Mutating a minibinder against a thiamine-binding protein

The target was a thiamine-binding protein from Oceanidesulfovibrio, or possibly one domain of it. All structures and outcomes described here came from computation, not from experiment.

Target sequence: MSVILNISIFPLDKGENLGEYVARAMNVIKASGLPYVMGPMGTAIEGASVQEVLELAARCYAELEPDCERVYMMMNVDARKGRTEGLRTKVESVQAKMAGGTA

Starting design, a minibinder of 76 residues: SPPPKLVVVDEKVGEEVEKELEKELLKNLREGEGRLLVLSGSVPLYLWVQFDDDEEDEEEEEEVVKAVVRFIKAIQ

Modelled complex:
């Protein structure tokens, strides 16, 4: 089972000063040991179950909640049986189809 | 495929509410063919849970719903 969580998390009550809060949430993700890919609009994380990735999301929220009056979270979860290394293989599959269209 | 329905959780999830919420989420997950939208009260959270087409694992749907309920409780 490959479960990919795409998450964006940041406070709504800190104005434009988001970087330190996003960094704290990212350190929670890094400490989890799960493979992840950080992007400009969020972070993709791969786990073995929906429970595993949602537990990590809850830990990110708990990291910010004491210091923030309001926390924004947006999450998408994609669970696939028989997939391994989905963070890599999903991107490679699309890239191969792009190259096949030009070849 | 039908559009996913939004489930609004507007109250704290205690022991009485938990089982009814699980039933509602499971129904919506199945009707949405693995897609589920949840809005948890005072925290705007959008969650999409999609399964592959392999439908033999009804127990996995139940485990996903339980994981979603645990998450909602953790952020309340």
């Amino acid at each position: 089972m490959s479960v990919i969580l795409n998450i964006s998390i940041f406070p709504l009550d800190k104005g434009e000063n988001l970087g330190e809060y996003v960094a704290r949430a990212m350190n929670v993700i890094k400490a989890s040991g799960l493979p992840y890919v950080m992007g400009p609009m969020g972070t993709a994380i791969e786990g073995a179950s929906v429970q595993e990735v949602l537990e990590l999301a809850a830990r990110c929220y708990a990291e910010l909640e004491p210091d923030c009056e309001r926390v924004y979270m947006m999450m998408n979860v994609d669970a696939r049986k028989g997939r391994t290394e989905g963070l890599r293989t999903k991107v490679e599959s699309v890239q191969a189809k792009m190259a096949g269209g030009t070849a | 495929s039908p559009p996913p329905k939004l489930v609004v959780v507007d109250e704290k999830v205690g022991e009485e509410v938990e089982k009814e919420l699980e039933k509602e989420l499971l129904k919506n997950l199945r009707e949405g063919e693995g897609r589920l939208l949840v809005l948890s009260g005072s925290v705007p959270l959008y969650l999409w849970v999609q399964f592959d087409d392999d439908e033999e694992d009804e127990e996995e749907e139940e485990e996903v719903v339980k994981a979603v309920v645990r998450f909602i409780k953790a952020i309340q």

The binder's third strand lay alongside a target strand, with Tyr46, Trp48 and Gln50 making backbone hydrogen bonds to target Met75, Val77 and Ala79. Its second helix rested Val64, Ala67, Phe71 and Ile75 against the target's helical surface, from Val50 to Tyr61. Binder Asp57 and Glu60 formed salt bridges with target Lys81.

1. The first candidate changed binder Glu60 to Lys and Ala67 to Thr. The glutamate had paired with target Lys81, and the alanine had touched target Val50 and Gln51. The candidate was far inferior to the starting design by the score. Thr67 also reached target Leu54, but position 60 lost its salt bridge and binder Arg70 lost a hydrogen bond to target Gln51. Reversing a charge near a target lysine probably contributed.

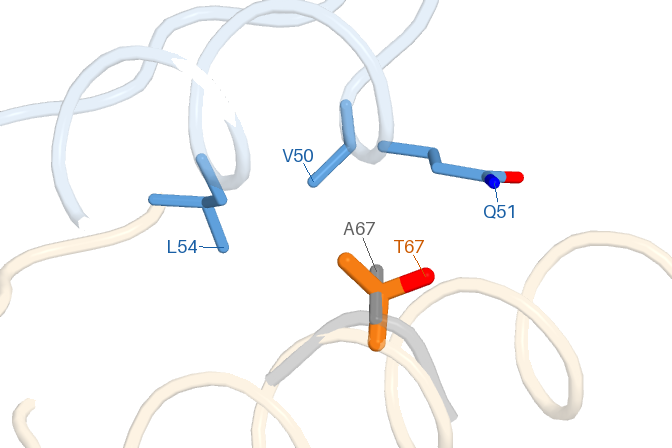
Binder Ala67 to Thr, with the old side chain in gray, the new one in orange, and target Val50, Gln51 and Leu54 in blue. Each close-up shows one of several predicted models, with close polar atoms joined by dashes; only those that persist from model to model count as bonds in the text.

2. Next came Leu45 to Ala, Tyr46 to Leu and Gln50 to Asn in the binder's strand. Leu45 had lacked a steady contact, while the others had paired with target Met75 and Ala79. By the score this was about level with the starting design, which was kept. Backbone pairing extended to target Met73, and Asn50 bonded to target Asp78, but binder Leu47 came off target Val77. Gains and losses may have cancelled.

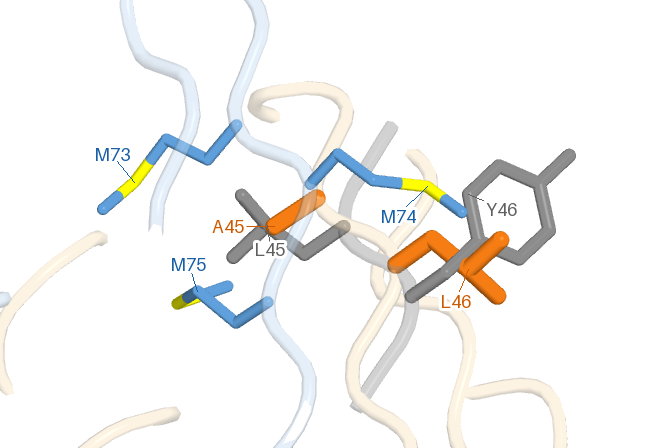
Binder Tyr46 to Leu and Leu45 to Ala beside target Met73, Met74 and Met75.

3. This candidate combined binder Leu45 to Ile, Val49 to Gln and Arg70 to Tyr. Leu45 had no regular partner, Val49 had grazed target Val77, and the arginine had bonded to target Gln51. It proved far inferior by the score. Ile45 met target Met75 and Tyr70 met target Glu55, which perhaps could not offset the lost hydrogen bond and a more polar residue at 49.

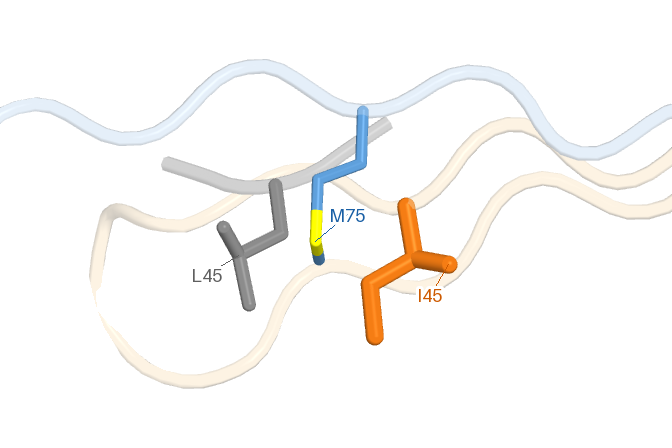
Binder Leu45 to Ile near target Met75, with the old binder laid onto the new pose.

4. Binder Gln50 to Arg was paired with Phe71 to His. Gln50 had bonded to the backbone of target Ala79, and Phe71 had nestled among target Leu54, Ala57, Ala58, Met73 and Met75. The pair was far inferior by the score. The binder could not be placed reliably, leaving no contacts to interpret, though polar histidine would plausibly suit that hydrophobic patch poorly.

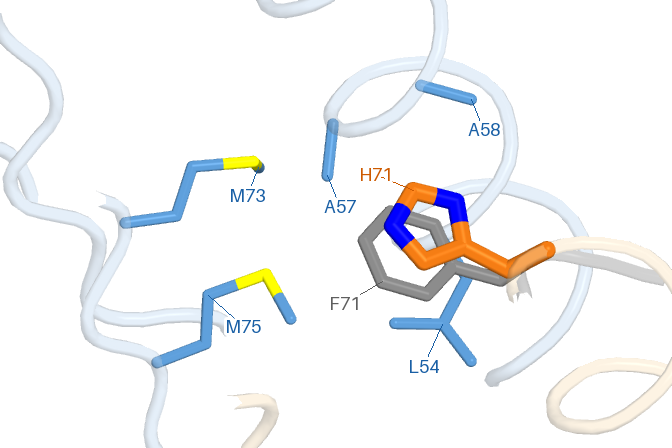
Binder Phe71 to His among target Leu54, Ala57, Ala58, Met73 and Met75, with the variant laid onto the earlier pose.

5. Binder Val49 to Ile and Phe71 to Tyr altered the light touch on target Val77 and the ring in that same patch. By the score, the result was far inferior. Ile49 reached target Ala79, while Tyr71 kept target Leu54, Met73 and Met75 but lost both alanines. The patch may have had no room for a hydroxyl, although neither mutation was tested alone.

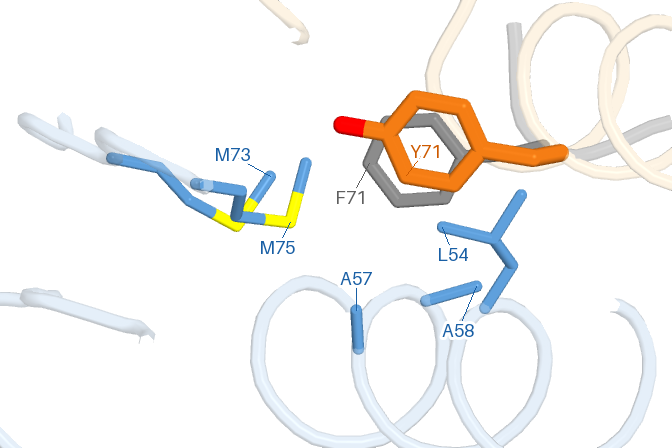
Binder Phe71 to Tyr among target Leu54, Ala57, Ala58, Met73 and Met75.

6. The next binder mutations were Pro44 to Gln, Phe51 to Glu and Val64 to Leu. Pro44 had brushed target Met73, Phe51 had no steady partner, and Val64 had rested on target Val50. This candidate was superior by the score and became the best design so far, carrying all three forward. Gln44 made backbone hydrogen bonds with target Met73 and Met75, and binder Ser42 engaged target Arg70, Val71 and Met73. Glu51 lay near target Lys81, and Leu64 stayed on target Val50. Proline lacks a backbone NH, so replacing it probably let the strands pair further, though the credit cannot be separated.

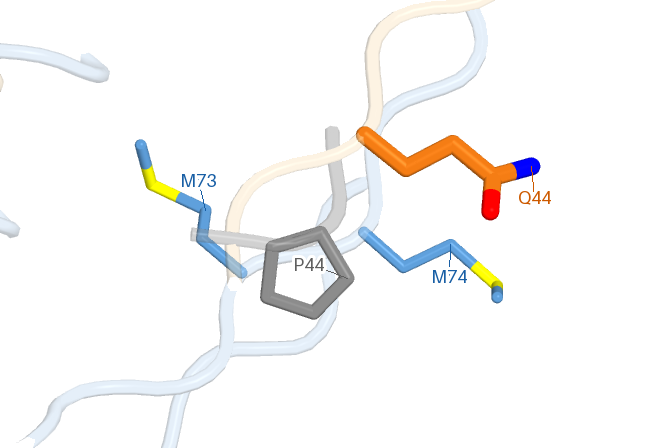
Binder Pro44 to Gln beside target Met73 and Met74, with the old binder laid onto the new pose.

7. The updated binder received Tyr46 to Glu and Leu47 to Ser. These side chains had lain against target Asn76 and against target Val50 and Val77, respectively. The candidate was far inferior by the score to the best design so far. Glu46 kept the backbone pairing and bonded to target Asn76, but Ser47 hardly reached target Val77, and binder Val43, Leu45 and Val49 each lost packing. Backbone bonds apparently needed hydrophobic support.

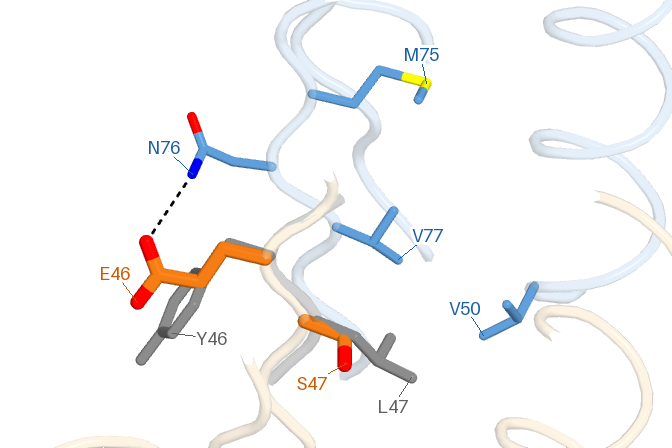
Binder Tyr46 to Glu and Leu47 to Ser with target Val50, Met75, Asn76 and Val77.

8. Binder Ser42 to Lys, Leu45 to Val and Leu47 to Ile came together. Ser42 had bonded to the backbone of target Val71, and the leucines had between them covered target Val50, Leu54, Met75 and Val77. The set came out far inferior by the score. Lys42 touched target Leu12 and Tyr72 but lost the serine's bond and sat near the like charge of target Arg70. Repulsion and thinner packing at 45 and 47 were both plausible costs.

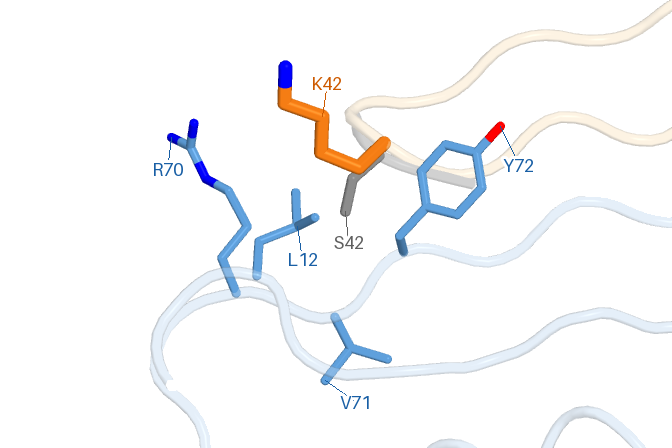
Binder Ser42 to Lys near target Leu12, Arg70, Val71 and Tyr72.

9. This candidate changed binder Leu47 to Lys, Glu55 to Asp and Glu60 to Asp. Leu47 had contacted target Val50 and Val77, while both glutamates had only skimmed target Lys81. By the score it was far inferior. Asp60 gained a salt bridge with that lysine, but Lys47 kept only target Val77, and binder Ser42 and Val43 lost contacts. A charge beside the target's valines was probably unfavorable.

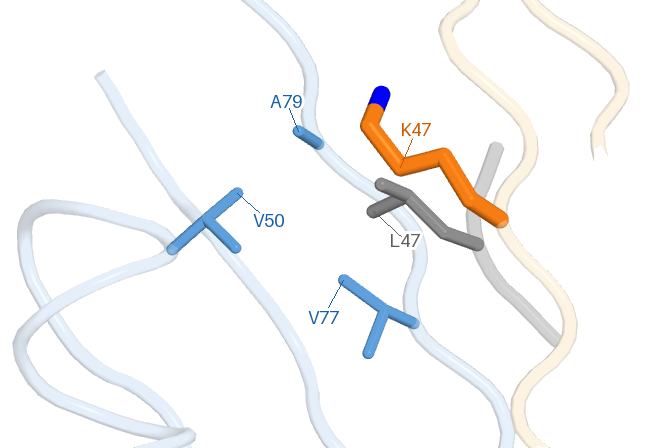
Binder Leu47 to Lys beside target Val50, Val77 and Ala79.

10. Binder Ser42 to Ile, Leu45 to Ile and Gln50 to Phe followed. Ser42 had engaged target Arg70, Val71 and Met73; Leu45 had covered target Leu54, Met75 and Val77; and Gln50 had paired with target Ala79 and Lys81. The result was far inferior by the score, and no dependable arrangement emerged. Isoleucine cannot supply serine's side-chain hydrogen bond, but the cause remained unresolved.

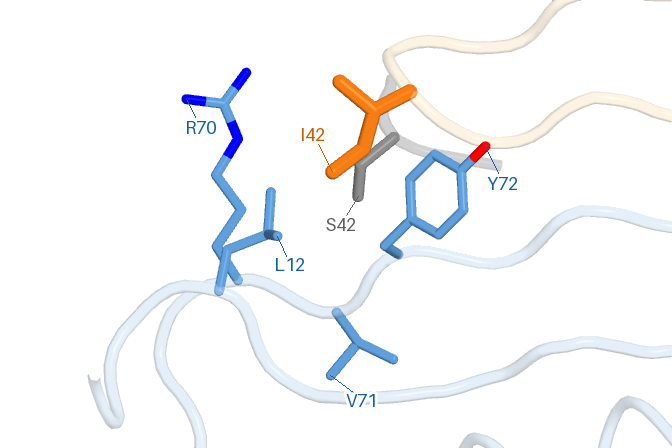
Binder Ser42 to Ile near target Leu12, Arg70, Val71 and Tyr72.

11. At the end of the binder's second helix, Ala74 to Met accompanied Ile75 to Trp. Ala74 had grazed target Ala58, and Ile75 had leaned on target Tyr61 and bonded to it through the backbone. This pair was far inferior by the score. The binder's position became uncertain, possibly because two larger side chains crowded the helix away.

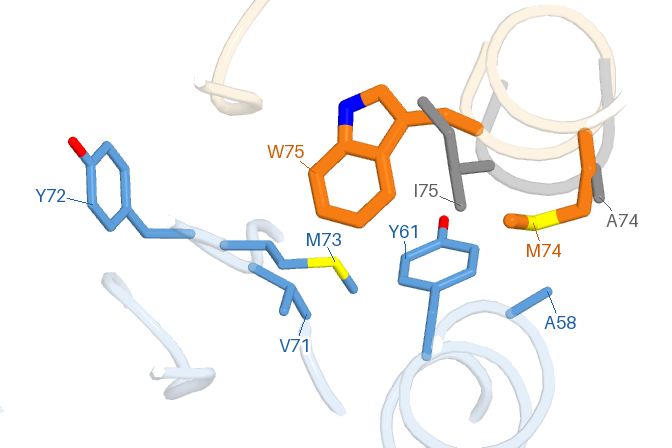
Binder Ile75 to Trp and Ala74 to Met near target Ala58, Tyr61 and Met73.

12. The next candidate carried binder Gly41 to Gln, Tyr46 to Asn and Ile75 to Pro. Gly41 had no lasting contact, Tyr46 had lain on target Asn76, and Ile75 on target Tyr61. It ranked far inferior by the score. Gln41 bonded to target Arg70, Asn46 bonded to target Asn76, and Pro75 added target Met73, yet binder Ser42 and Val43 lost contacts. Removing a flexible glycine or putting proline in a helix may have strained this end of the interface.

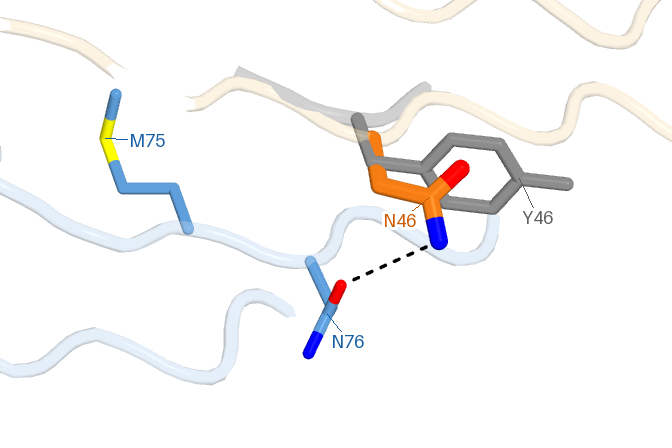
Binder Tyr46 to Asn beside target Met75 and Asn76.

13. Binder Ser42 to Tyr and Val43 to Phe introduced neighboring rings. Ser42 had engaged target Arg70, Val71 and Met73, and Val43 had touched target Tyr61 and Met73. The score was essentially unchanged, and neither mutation was kept. Tyr42 retained only its backbone bond, while Phe43 lay on target Met73 and Met75. Extra packing by binder Ile75 may have helped balance losses along the strand.

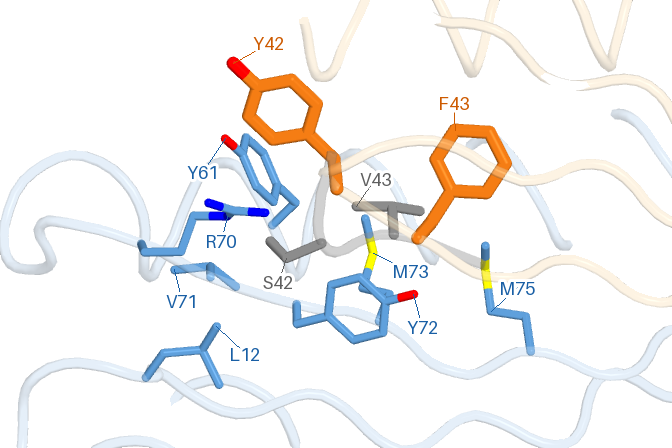
Binder Ser42 to Tyr and Val43 to Phe near target Tyr61, Arg70, Val71, Met73 and Met75.

14. Here the binder took Leu45 to Lys, Tyr46 to Arg and Glu55 to Asp. Leu45 had covered target Leu54, Met75 and Val77, Tyr46 had paired with target Met75 and Val77, and Glu55 had brushed target Lys81. By the score, the candidate was far inferior. The binder shifted, with Arg46 pairing with target Met73 and Met75 and binder Ser42 losing its hold. A new salt bridge from Asp55 to target Lys81 apparently could not compensate for a charged, displaced strand.

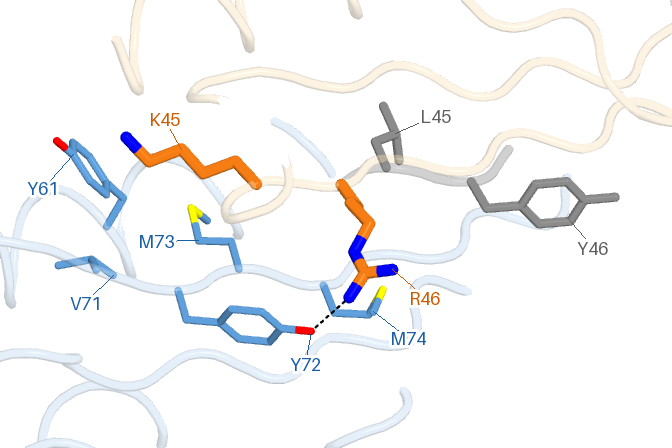
Binder Tyr46 to Arg and Leu45 to Lys near target Tyr61, Met73 and Met74, with the old binder laid onto the new pose.

15. Binder Phe71 to Ile and Ile75 to Arg replaced the residues on the patch around target Leu54 and on target Tyr61. The combination was far inferior by the score. No trustworthy placement was found, but giving up the ring while adding a nearby charge likely undermined the helix's hydrophobic face.

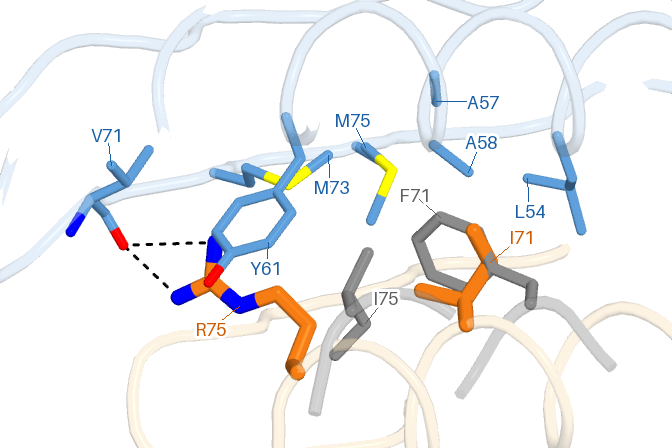
Binder Phe71 to Ile and Ile75 to Arg near target Leu54, Ala58, Tyr61, Met73 and Met75.

16. Binder Leu45 to Tyr, Val49 to Met and Ile75 to Leu were tried together. Leu45 had sat against target Leu54, Met75 and Val77, Val49 against target Ala79, and Ile75 against target Tyr61. This was far inferior by the score, with the complex too uncertain to read. Tyrosine may have been too bulky at 45, though either other mutation could have mattered.

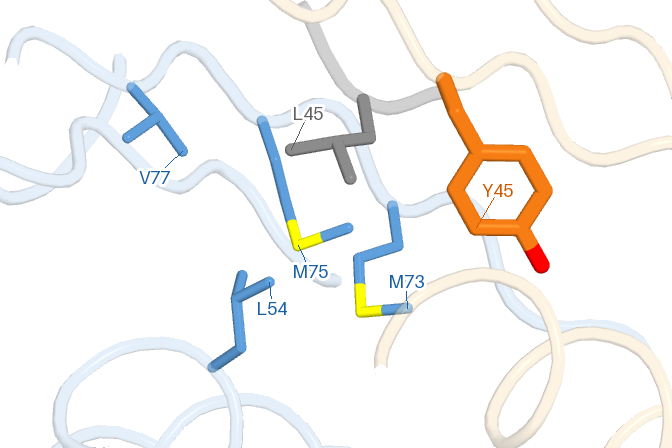
Binder Leu45 to Tyr among target Leu54, Met73, Met75 and Val77.

17. This candidate changed binder Leu39 to Lys and Leu47 to Ile. Leu39, in the second strand, had no steady target contact, while Leu47 had touched target Val50 and Val77. It was superior by the score, and both mutations were kept. Lys39 found no regular partner, Ile47 touched only target Val77, and binder Leu45 and Tyr46 lost some packing, so the contacts did not explain the gain. Ile47 had also appeared in candidate 8, which showed how little a combined result says about one mutation.

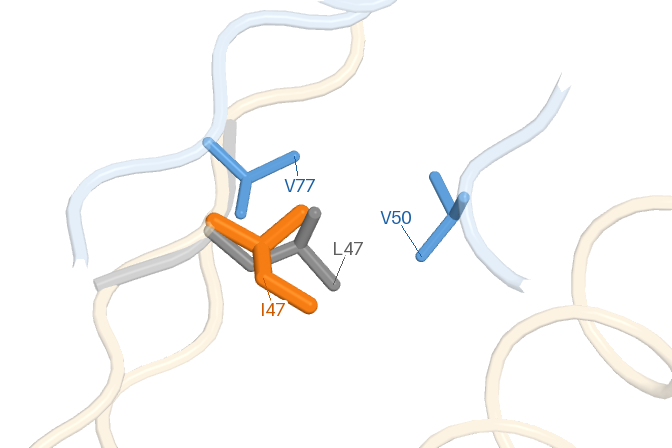
Binder Leu47 to Ile beside target Val50 and Val77.

Candidate 17 was the best design overall, far superior to the start by the score and with a confidently predicted interface. It carried Leu39 to Lys, Pro44 to Gln, Leu47 to Ile, Phe51 to Glu and Val64 to Leu.

Final sequence: SPPPKLVVVDEKVGEEVEKELEKELLKNLREGEGRLLVKSGSVQLYIWVQEDDDEEDEEEEEELVKAVVRFIKAIQ

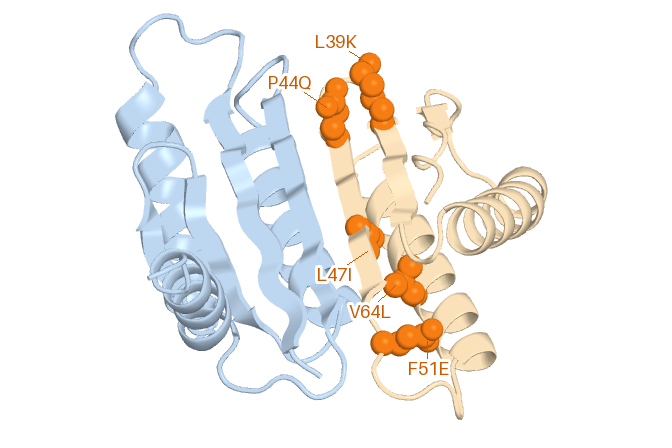
The whole final complex, with the target in pale blue, the binder in pale orange, and side chains that differ from the start as orange spheres.

Against this target, the predictions favored a long paired strand, with binder positions 42, 44, 46, 48 and 50 bonding to the target backbone from Met73 to Lys81. That pairing went with a residue other than proline at 44 and modest hydrophobic side chains at 43, 45, 47 and 49. Serine suited binder position 42, although tyrosine was tolerated alongside Phe43.

On the binder's helix, the predictions favored phenylalanine at 71 in the target's hydrophobic patch, isoleucine at 75 on target Tyr61, and an aliphatic residue at 64 on target Val50. The best design also kept binder Arg70 bonded to target Gln51, and acidic residues at 57 and 60 facing target Lys81. The predictions disfavored candidates with positive charge at binder positions 42, 45, 47 or 60, serine at 47, any tested replacement of Phe71 or Ile75, or a bulky ring at 45. Because mutations always came in groups, these preferences were inferences rather than isolated effects.